# A nanobody against a Rhodovulum peroxiredoxin

An aspartate on one of the helices of this Rhodovulum peroxiredoxin offered its carboxylate to the CDR2 and CDR3 loops of a nanobody. Near it lay a second aspartate and a glycine-rich loop, and elsewhere on the site were a glutamate and a helical proline. All structures and binding outcomes described here were computed predictions, and none came from an experiment.

Target sequence: MIGRFRQALAAGRRAVAETGPSDPAPQPVLALLALDETGRWVEGMRDRHLAAARAIGARALFVLSPHSARDFAGAGLLCEFLPLPEDLARTTGDGPGAIALYRQNRLRLILDKWGVQECRWAGDSAADLVAAWSPERDPRLRPIRFLPAPGGRSGGTAVNH

Starting nanobody: QVQLVESGGGSVQAGGSLRLSCAASGRDFEYYTMAWFRQAPGKERENVAVITSLAGRTYYAESVKGRFTISRDNAKNTVYLQMNSLKPEDTAVYYCAASEAYRRRRREESGYDYWGQGTQVTVSS

Backbone model:
Amino acid sequence: MIGRFRQALAAGRRAVAETGPSDPAPQPVLALLALDETGRWVEGMRDRHLAAARAIGARALFVLSPHSARDFAGAGLLCEFLPLPEDLARTTGDGPGAIALYRQNRLRLILDKWGVQECRWAGDSAADLVAAWSPERDPRLRPIRFLPAPGGRSGGTAVNH
Amino acid sequence: QVQLVESGGGSVQAGGSLRLSCAASGRDFEYYTMAWFRQAPGKERENVAVITSLAGRTYYAESVKGRFTISRDNAKNTVYLQMNSLKPEDTAVYYCAASEAYRRRRREESGYDYWGQGTQVTVSS
């Protein structure tokens, strides 16, 4: 009953298998990881991400920091929160290595929760998380297609060594 | 707690090259944002270049773009500044800096927690 409970409250019982149609495949989720982005630039980024998700029939997920979330505010947005390193350092006193591991694990749990396969990203804090994402070295990490968000204000260039 | 020691400064003629090094002590070097700043006589200290932690993204002052390259070697706990096509205007004391908390103000002095002693670079005409 419990596994079919929410469907059963609307339609019927799992035990008899004739009570509902086969569930459709879950709607995909397109994530935007935007931890540093603030100000009027954010409205354009938010709207472009909503449009990108709509174009492929996906739900838009926003992975934000308390810092960036101030400008992403809007009713009905699907949001997850991931702190900036400086905020964690201030509140925990932990060193940068421990903070980086916590943030990576938090991102893994978020992306797993929503079944994310593609994640757009902007800003240096996000860039560090993307650079650390290595399924080859950590089998807990799923392959995620990380793509820079169009129109982001990150001015940096990745260094090749 | 991180200690930073610069080296590689010196005198060079205009058009020449120098390579600055910054050796960092301590753990977790790969998680620090590193930067080079400089202070010419009578001027405020200014950011020259930044290299972020894991992603290794780089940022340059407009006056040095195309001439200077910041890099890091995490196995050696070292940051480098390759300075090519040097000009007399590049004459300054160069400082290595590290940010423990990945501060967003990466082009400002207030964004950095640890500083080296500085190394003199002199570019003669």

Residues are numbered sequentially along each chain, without an antibody numbering scheme. At the start, the binder's R57, Y59 and R106 converged on that first aspartate, the target's D124. Binder residues 53 to 55 met the target's D128, CDR1 rested on P96, and CDR3 reached H67, P85 and E86. Each variant was made from, and compared with, the best design up to that point, called the parent.

## E100L

The binder's E100, in CDR3, lay against the target's P96. With leucine in its place, the modelled interaction became stronger, and the swap was carried forward.

L100 still touched P96, but the pose shifted. The binder's D28 reached P96 and hydrogen-bonded to the backbone of G97, and its T52 met D124, while its R104 left L84 and E86. A proline ring offers mostly hydrocarbon, so it probably suited leucine better than a carboxylate that prefers water.

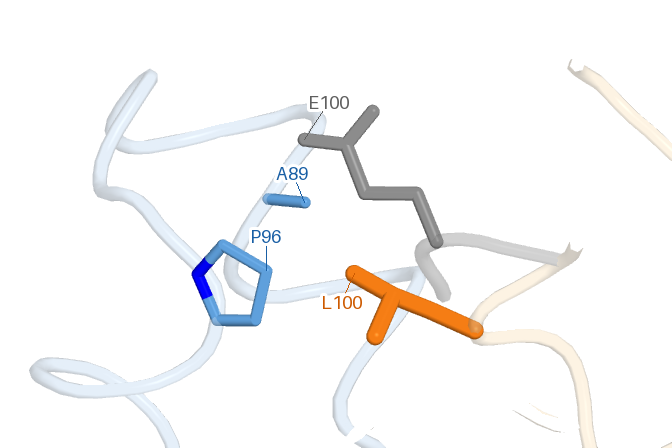
E100L near target A89 and P96, with the old binder laid onto the new pose, the old side chain in gray, the new in orange and target residues in blue. The close-ups each come from a single predicted structure, whose polar contacts are dashed; the text goes by what most predictions agree on, which may be fewer bonds.

## Y32V + T52F + R106N

In the parent, the binder's Y32 rested on the target's P96, T52 touched D124, and R106 formed a salt bridge with D124. Swapping all three left the modelled interaction far weaker.

No reliable pose emerged. The variant had removed an aromatic ring from the proline, and both added bulk and withdrawn charge beside the aspartate. Any of these could have been responsible.

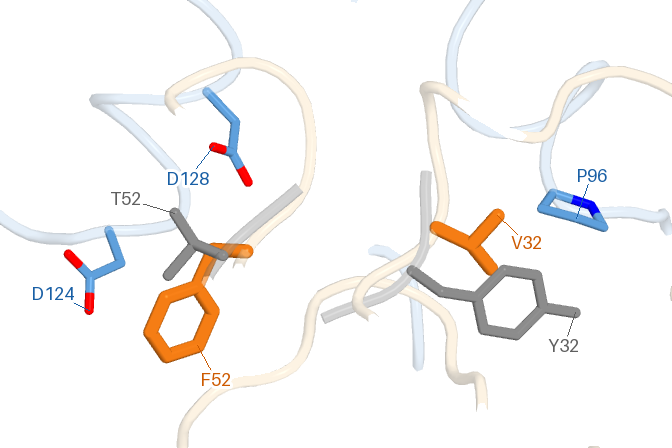
T52F and Y32V with target P96, D124 and D128.

## R107G

R107, in the binder's CDR3, had no lasting contact with the target. Replacing it with glycine strengthened the modelled interaction, and this variant became the parent.

G107 made no steady contact either. However, the binder's R103 now lay against the target's H67 and hydrogen-bonded to it, and A101 settled on E86, while Y59 lost touch with G155. The effect seemed indirect: glycine may have let the loop bend more favorably, or eased repulsion within its run of arginines.

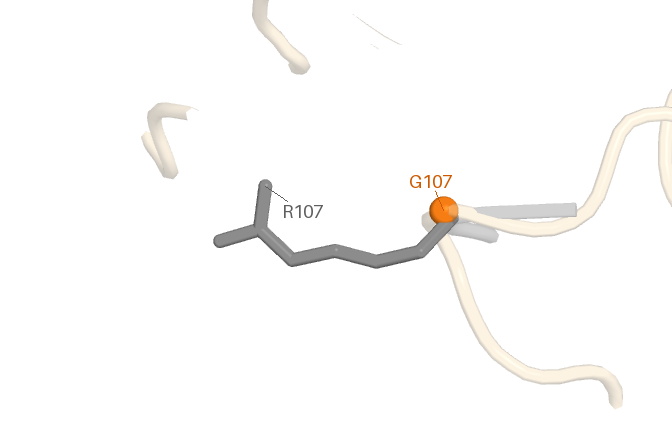
R107G, with no target residue near enough to be drawn.

## R57F + A101H + R103L

The binder's R57 paired with the target's D124, touched A127 and hydrogen-bonded to the backbone of S154. A101 sat against E86, and R103 contacted H67 and L84 while forming salt bridges with E86 and D87. The triple swap weakened the modelled interaction greatly.

The nanobody could no longer be placed with confidence. Losing arginines from both acidic patches was a plausible cause, although the larger side chain at 101 may also have contributed.

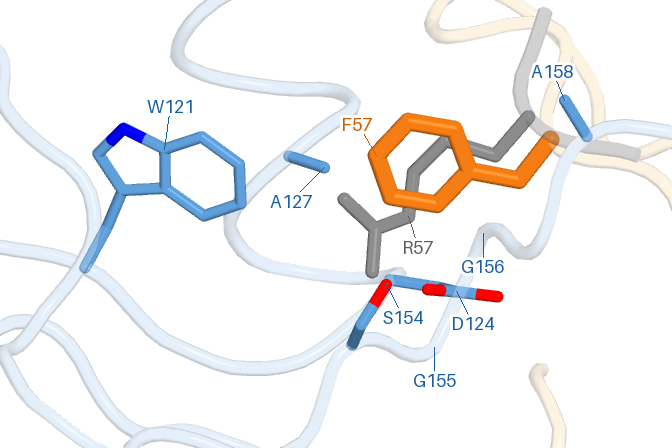
R57F with target W121, D124, A127 and the loop around G155.

## S53K + L54V + Y59F

These swaps all fell in the binder's CDR2. S53 hydrogen-bonded to the target's D128, L54 held D128 through packing and a backbone hydrogen bond, and Y59 gave a hydrogen bond to D124. The modelled interaction came out much weaker.

There was no trustworthy pose to inspect. A long lysine or a β-branched valine might have distorted the turn around D128, but neither could be separated from the loss of the tyrosine hydroxyl.

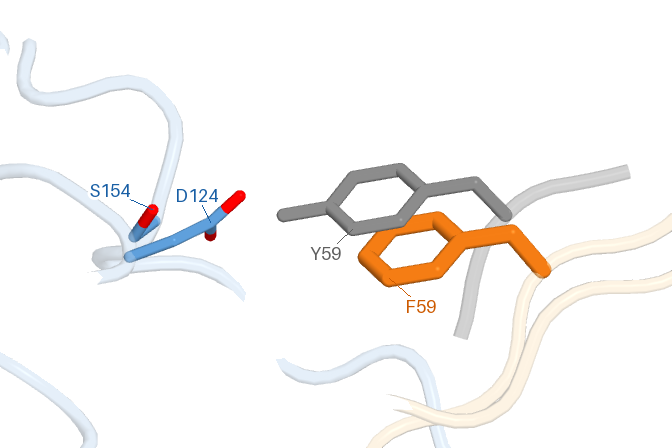
Y59F with target D124 and S154.

## S53G + G56K + T58Y

The binder's S53 hydrogen-bonded to the target's D128, whereas G56 and T58 had no steady partners. Together, these swaps made the modelled interaction stronger, and all three were kept.

In a shifted pose, G53 only grazed D128. K56 lay against the target's A158 and Y58 along G156, T157 and A158, with backbone-to-backbone hydrogen bonds joining K56 to A158 and Y58 to G156. The binder's R57 gave up its bond to S154, and its R103 came against E86 and near the like-charged R90. Pairing with the exposed backbone of the target's loop may have supplied the gain, though no one swap could be credited.

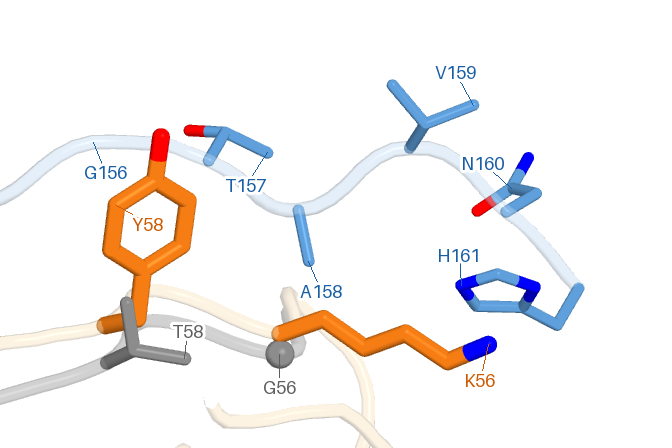
T58Y and G56K beside the target loop from G156 to H161.

## A101L

The small A101 of the binder's CDR3 sat against the target's E86. Enlarging it to leucine brought a large drop in the strength of the modelled interaction.

L101 still touched E86, but its neighbors lost contacts. The binder's Y102 no longer packed on D124 or hydrogen-bonded to D128, and R103 lost its hydrogen bond to H67. New packing between R57 and D124 did not compensate. The extra bulk probably pushed CDR3 out of position, which would also fit the earlier variant containing A101H.

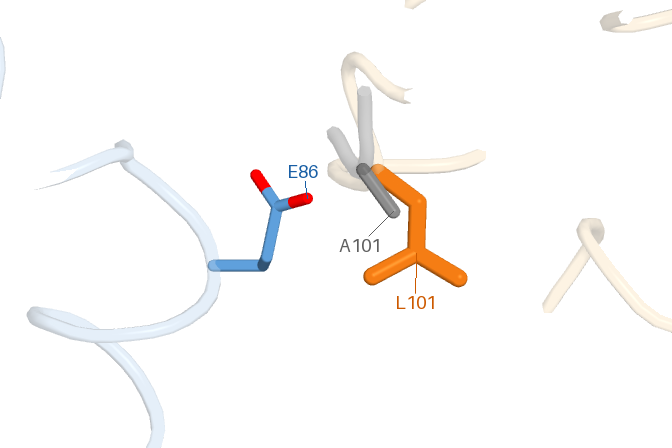
A101L against target E86.

## Y59G

The binder's Y59 hydrogen-bonded to the target's D124 and lay against both D124 and G155. Removing the side chain left the modelled interaction about as strong as before, and the parent was retained.

G59 merely brushed T157 and V159. As the pose moved, the binder's V50 reached T157, and K56 and Y58 lost their backbone bonds to the target's loop. The tyrosine thus appeared dispensable, and the backbone pairing looked less essential than its neat geometry had suggested.

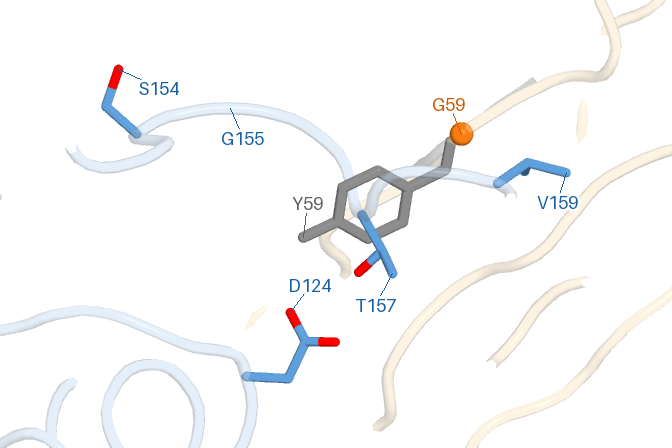
Y59G with target D124, S154, G155, T157 and V159.

## D113N

D113, late in the binder's CDR3, had no steady contact with the target. Neutralizing it to asparagine made no appreciable difference to the modelled interaction, and the swap was not adopted.

N113 also lacked a steady partner. The binder's Y58 traded G156 for the target's N160, and the backbone bonds of K56 and Y58 again disappeared at no evident cost. That loop could apparently be held in more than one way.

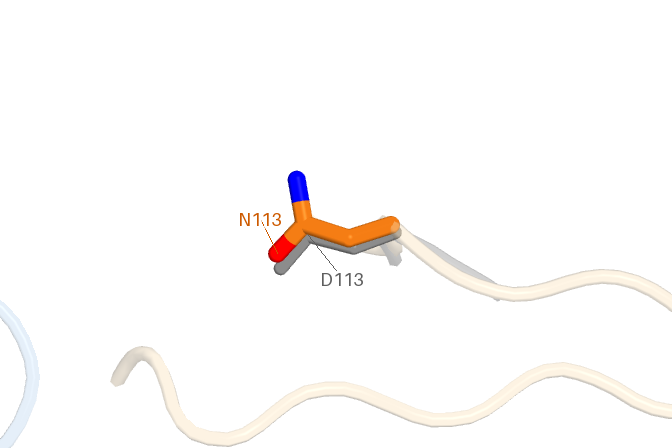
D113N, which has no target residue within drawing range.

## L100R

The binder's L100 rested on the target's P96. With arginine there, the modelled interaction was far weaker.

R100 only skimmed A89, G93, D94 and P96, and the pose changed. The binder gained contacts from A101 to P85 and from R104 to D36, but T52 left D124, and the backbone bonds from L54 to D128 and K56 to A158 broke. Leucine had now outperformed residues of both charges, suggesting that this spot favored a nonpolar side chain.

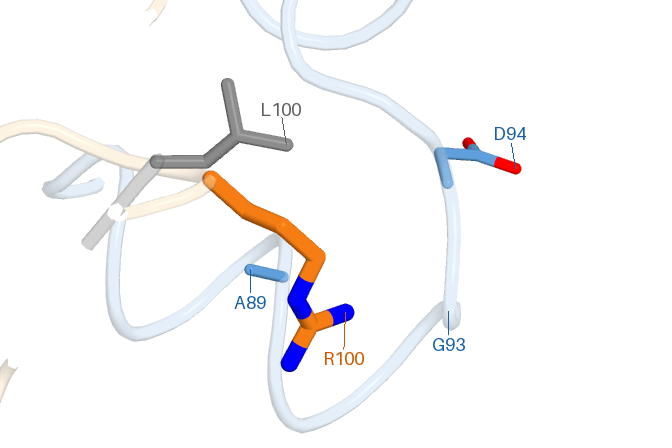
L100R near target A89, G93 and D94, with the old binder laid onto the new pose.

## Y59N

This swap put a short amide in place of the binder's Y59, which touched the target's D124 and G155. The modelled interaction held roughly steady, so the parent stayed.

N59 had no persistent contact, and the rest of the interface showed no notable change. As with glycine, the hydrogen bond to D124 was hardly missed, perhaps because the binder's R57 and R106 already served that carboxylate.

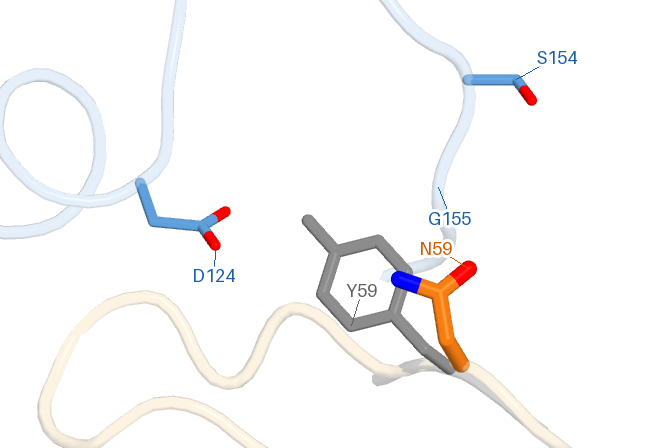
Y59N with target D124, S154 and G155.

## R57M

The binder's R57 formed a salt bridge with the target's D124. Methionine, similarly long and flexible but uncharged, made the modelled interaction much weaker.

M57 lay against A127 and T157 instead. Because this swap came alone and preserved much of the side chain's reach, it pointed to the charged guanidinium as the important feature.

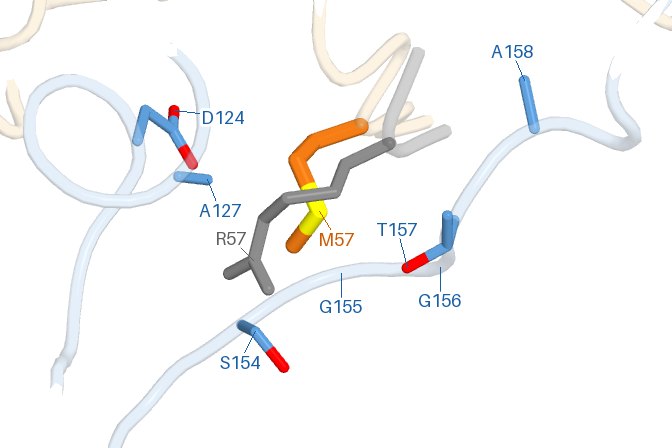
R57M with target D124, A127 and the loop from S154 to A158.

## Y31T + R57Y + L100H

The binder's Y31 covered the target's P96, G97 and A100, L100 also touched P96, and R57 paired with D124. The strength of the modelled interaction fell sharply in this variant.

No dependable pose was found. Loss of the R57 salt bridge might have been enough, so the result said little about the two swaps beside the proline.

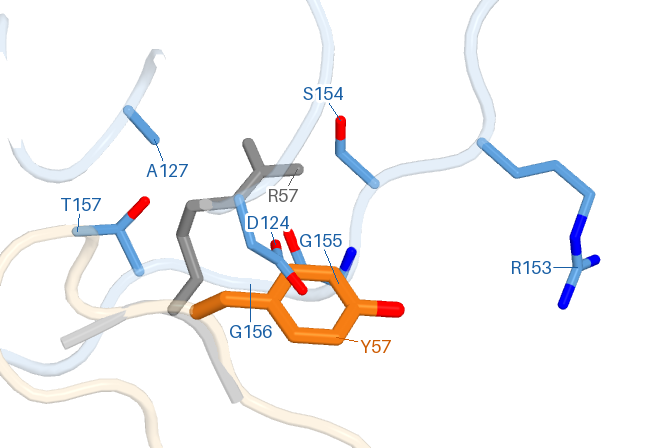
R57Y with target D124, A127 and R153 to T157, the variant being laid onto the parent's pose.

## R57G

Here the binder's R57, partner of the target's D124, was cut back to glycine. A far weaker modelled interaction followed.

Unlike methionine, glycine did not even support a credible pose. It removed the hydrocarbon stem along with the charge, and it may also have loosened CDR2.

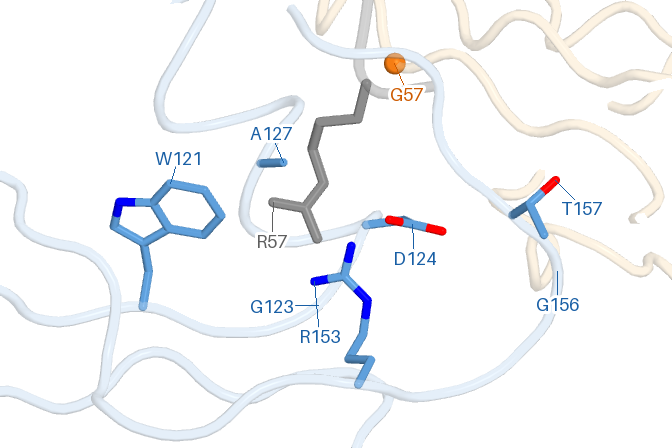
R57G with target W121, D124, A127, G156 and T157.

## Y31V + R57Y + R106Y

The binder's R57 and R106 both formed salt bridges with the target's D124, while Y31 lay over P96, G97 and A100. These swaps greatly weakened the modelled interaction.

The pose was left uncertain. Tyrosine can donate a hydrogen bond but cannot balance a carboxylate's charge, so D124 was probably poorly satisfied. The separate costs of Y31V and R106Y remained unknown.

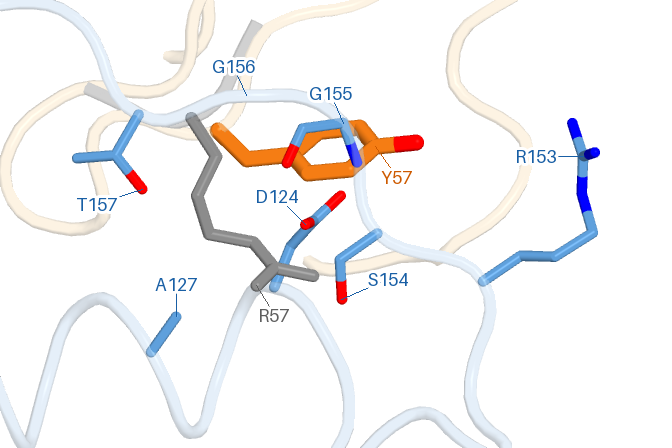
R57Y near target D124, A127 and R153 to T157, shown with the variant superposed on the parent's pose.

## G53Y + R57M + R103I

The binder's G53 grazed the target's D128, and R57 paired with D124. R103 hydrogen-bonded to H67, engaged E86 and formed a salt bridge with D87, despite the nearby positive charges of R70 and R90. The modelled interaction was far weaker than the parent's.

The variant had no convincing pose. R57M had been costly alone, and crowding at 53 or lost polar contacts at 103 may have added to the damage.

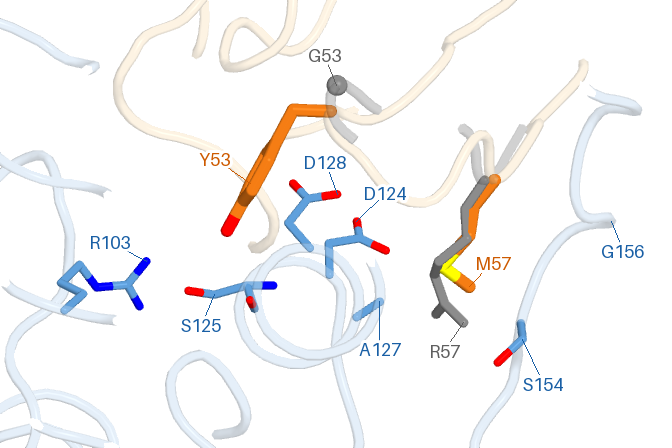
R57M and G53Y with target D124, S125, A127 and D128, after laying the variant onto the parent's pose.

## Y32D

Y32, in the binder's CDR1, rested on the target's P96. Aspartate at this position weakened the modelled interaction by a wide margin.

This single swap was enough to leave the pose unresolved. Aromatic rings pack well against proline, and a short, charged side chain probably could not replace that surface. The earlier variant containing Y32V was consistent with this reading.

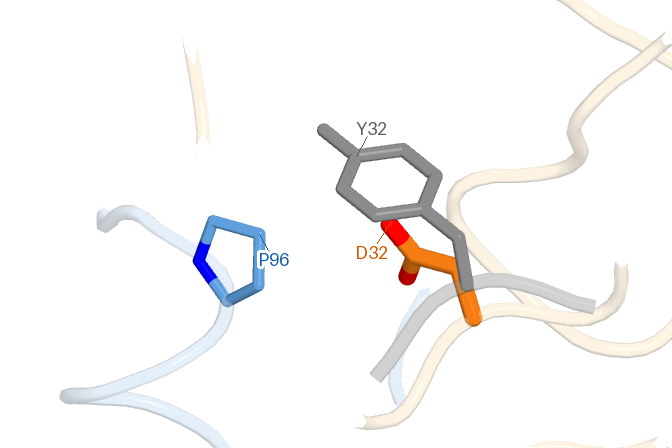
Y32D beside target P96, with the variant overlaid on the parent's pose.

## The resulting design and the target's preferences

The best design overall carried S53G + G56K + T58Y + E100L + R107G. Its modelled interaction was far stronger than that of the starting nanobody, and its interface was predicted with confidence.

Final nanobody: QVQLVESGGGSVQAGGSLRLSCAASGRDFEYYTMAWFRQAPGKERENVAVITGLAKRYYYAESVKGRFTISRDNAKNTVYLQMNSLKPEDTAVYYCAASLAYRRRRGEESGYDYWGQGTQVTVSS

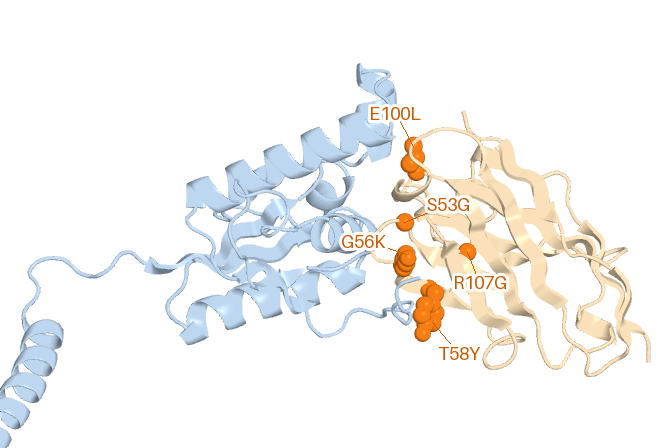
The whole final complex, with the target in pale blue, the binder in pale orange and the side chains that differ from the start as orange spheres.

The predictions favored positive charge at the target's D124 and nonpolar cover over its P96. The clearest requirements on the binder were arginine at 57 for the aspartate, and tyrosine at 32 and leucine at 100 for the proline. A small residue at 101 appeared to let Y102 and R103 reach the target's D124, D128 and H67. The binder's Y31, R103 and R106 also sat in the interface, but were changed only in combinations, so their individual worth was not established.

The predictions also favored glycine at binder position 107 and, as a group, G53, K56 and Y58 alongside the target's D128 and glycine-rich loop. Position 59 tolerated glycine or asparagine, and 113 tolerated the loss of its charge. The changes to avoid were an uncharged residue at 57, a charged one at 32 or 100, and added bulk at 101.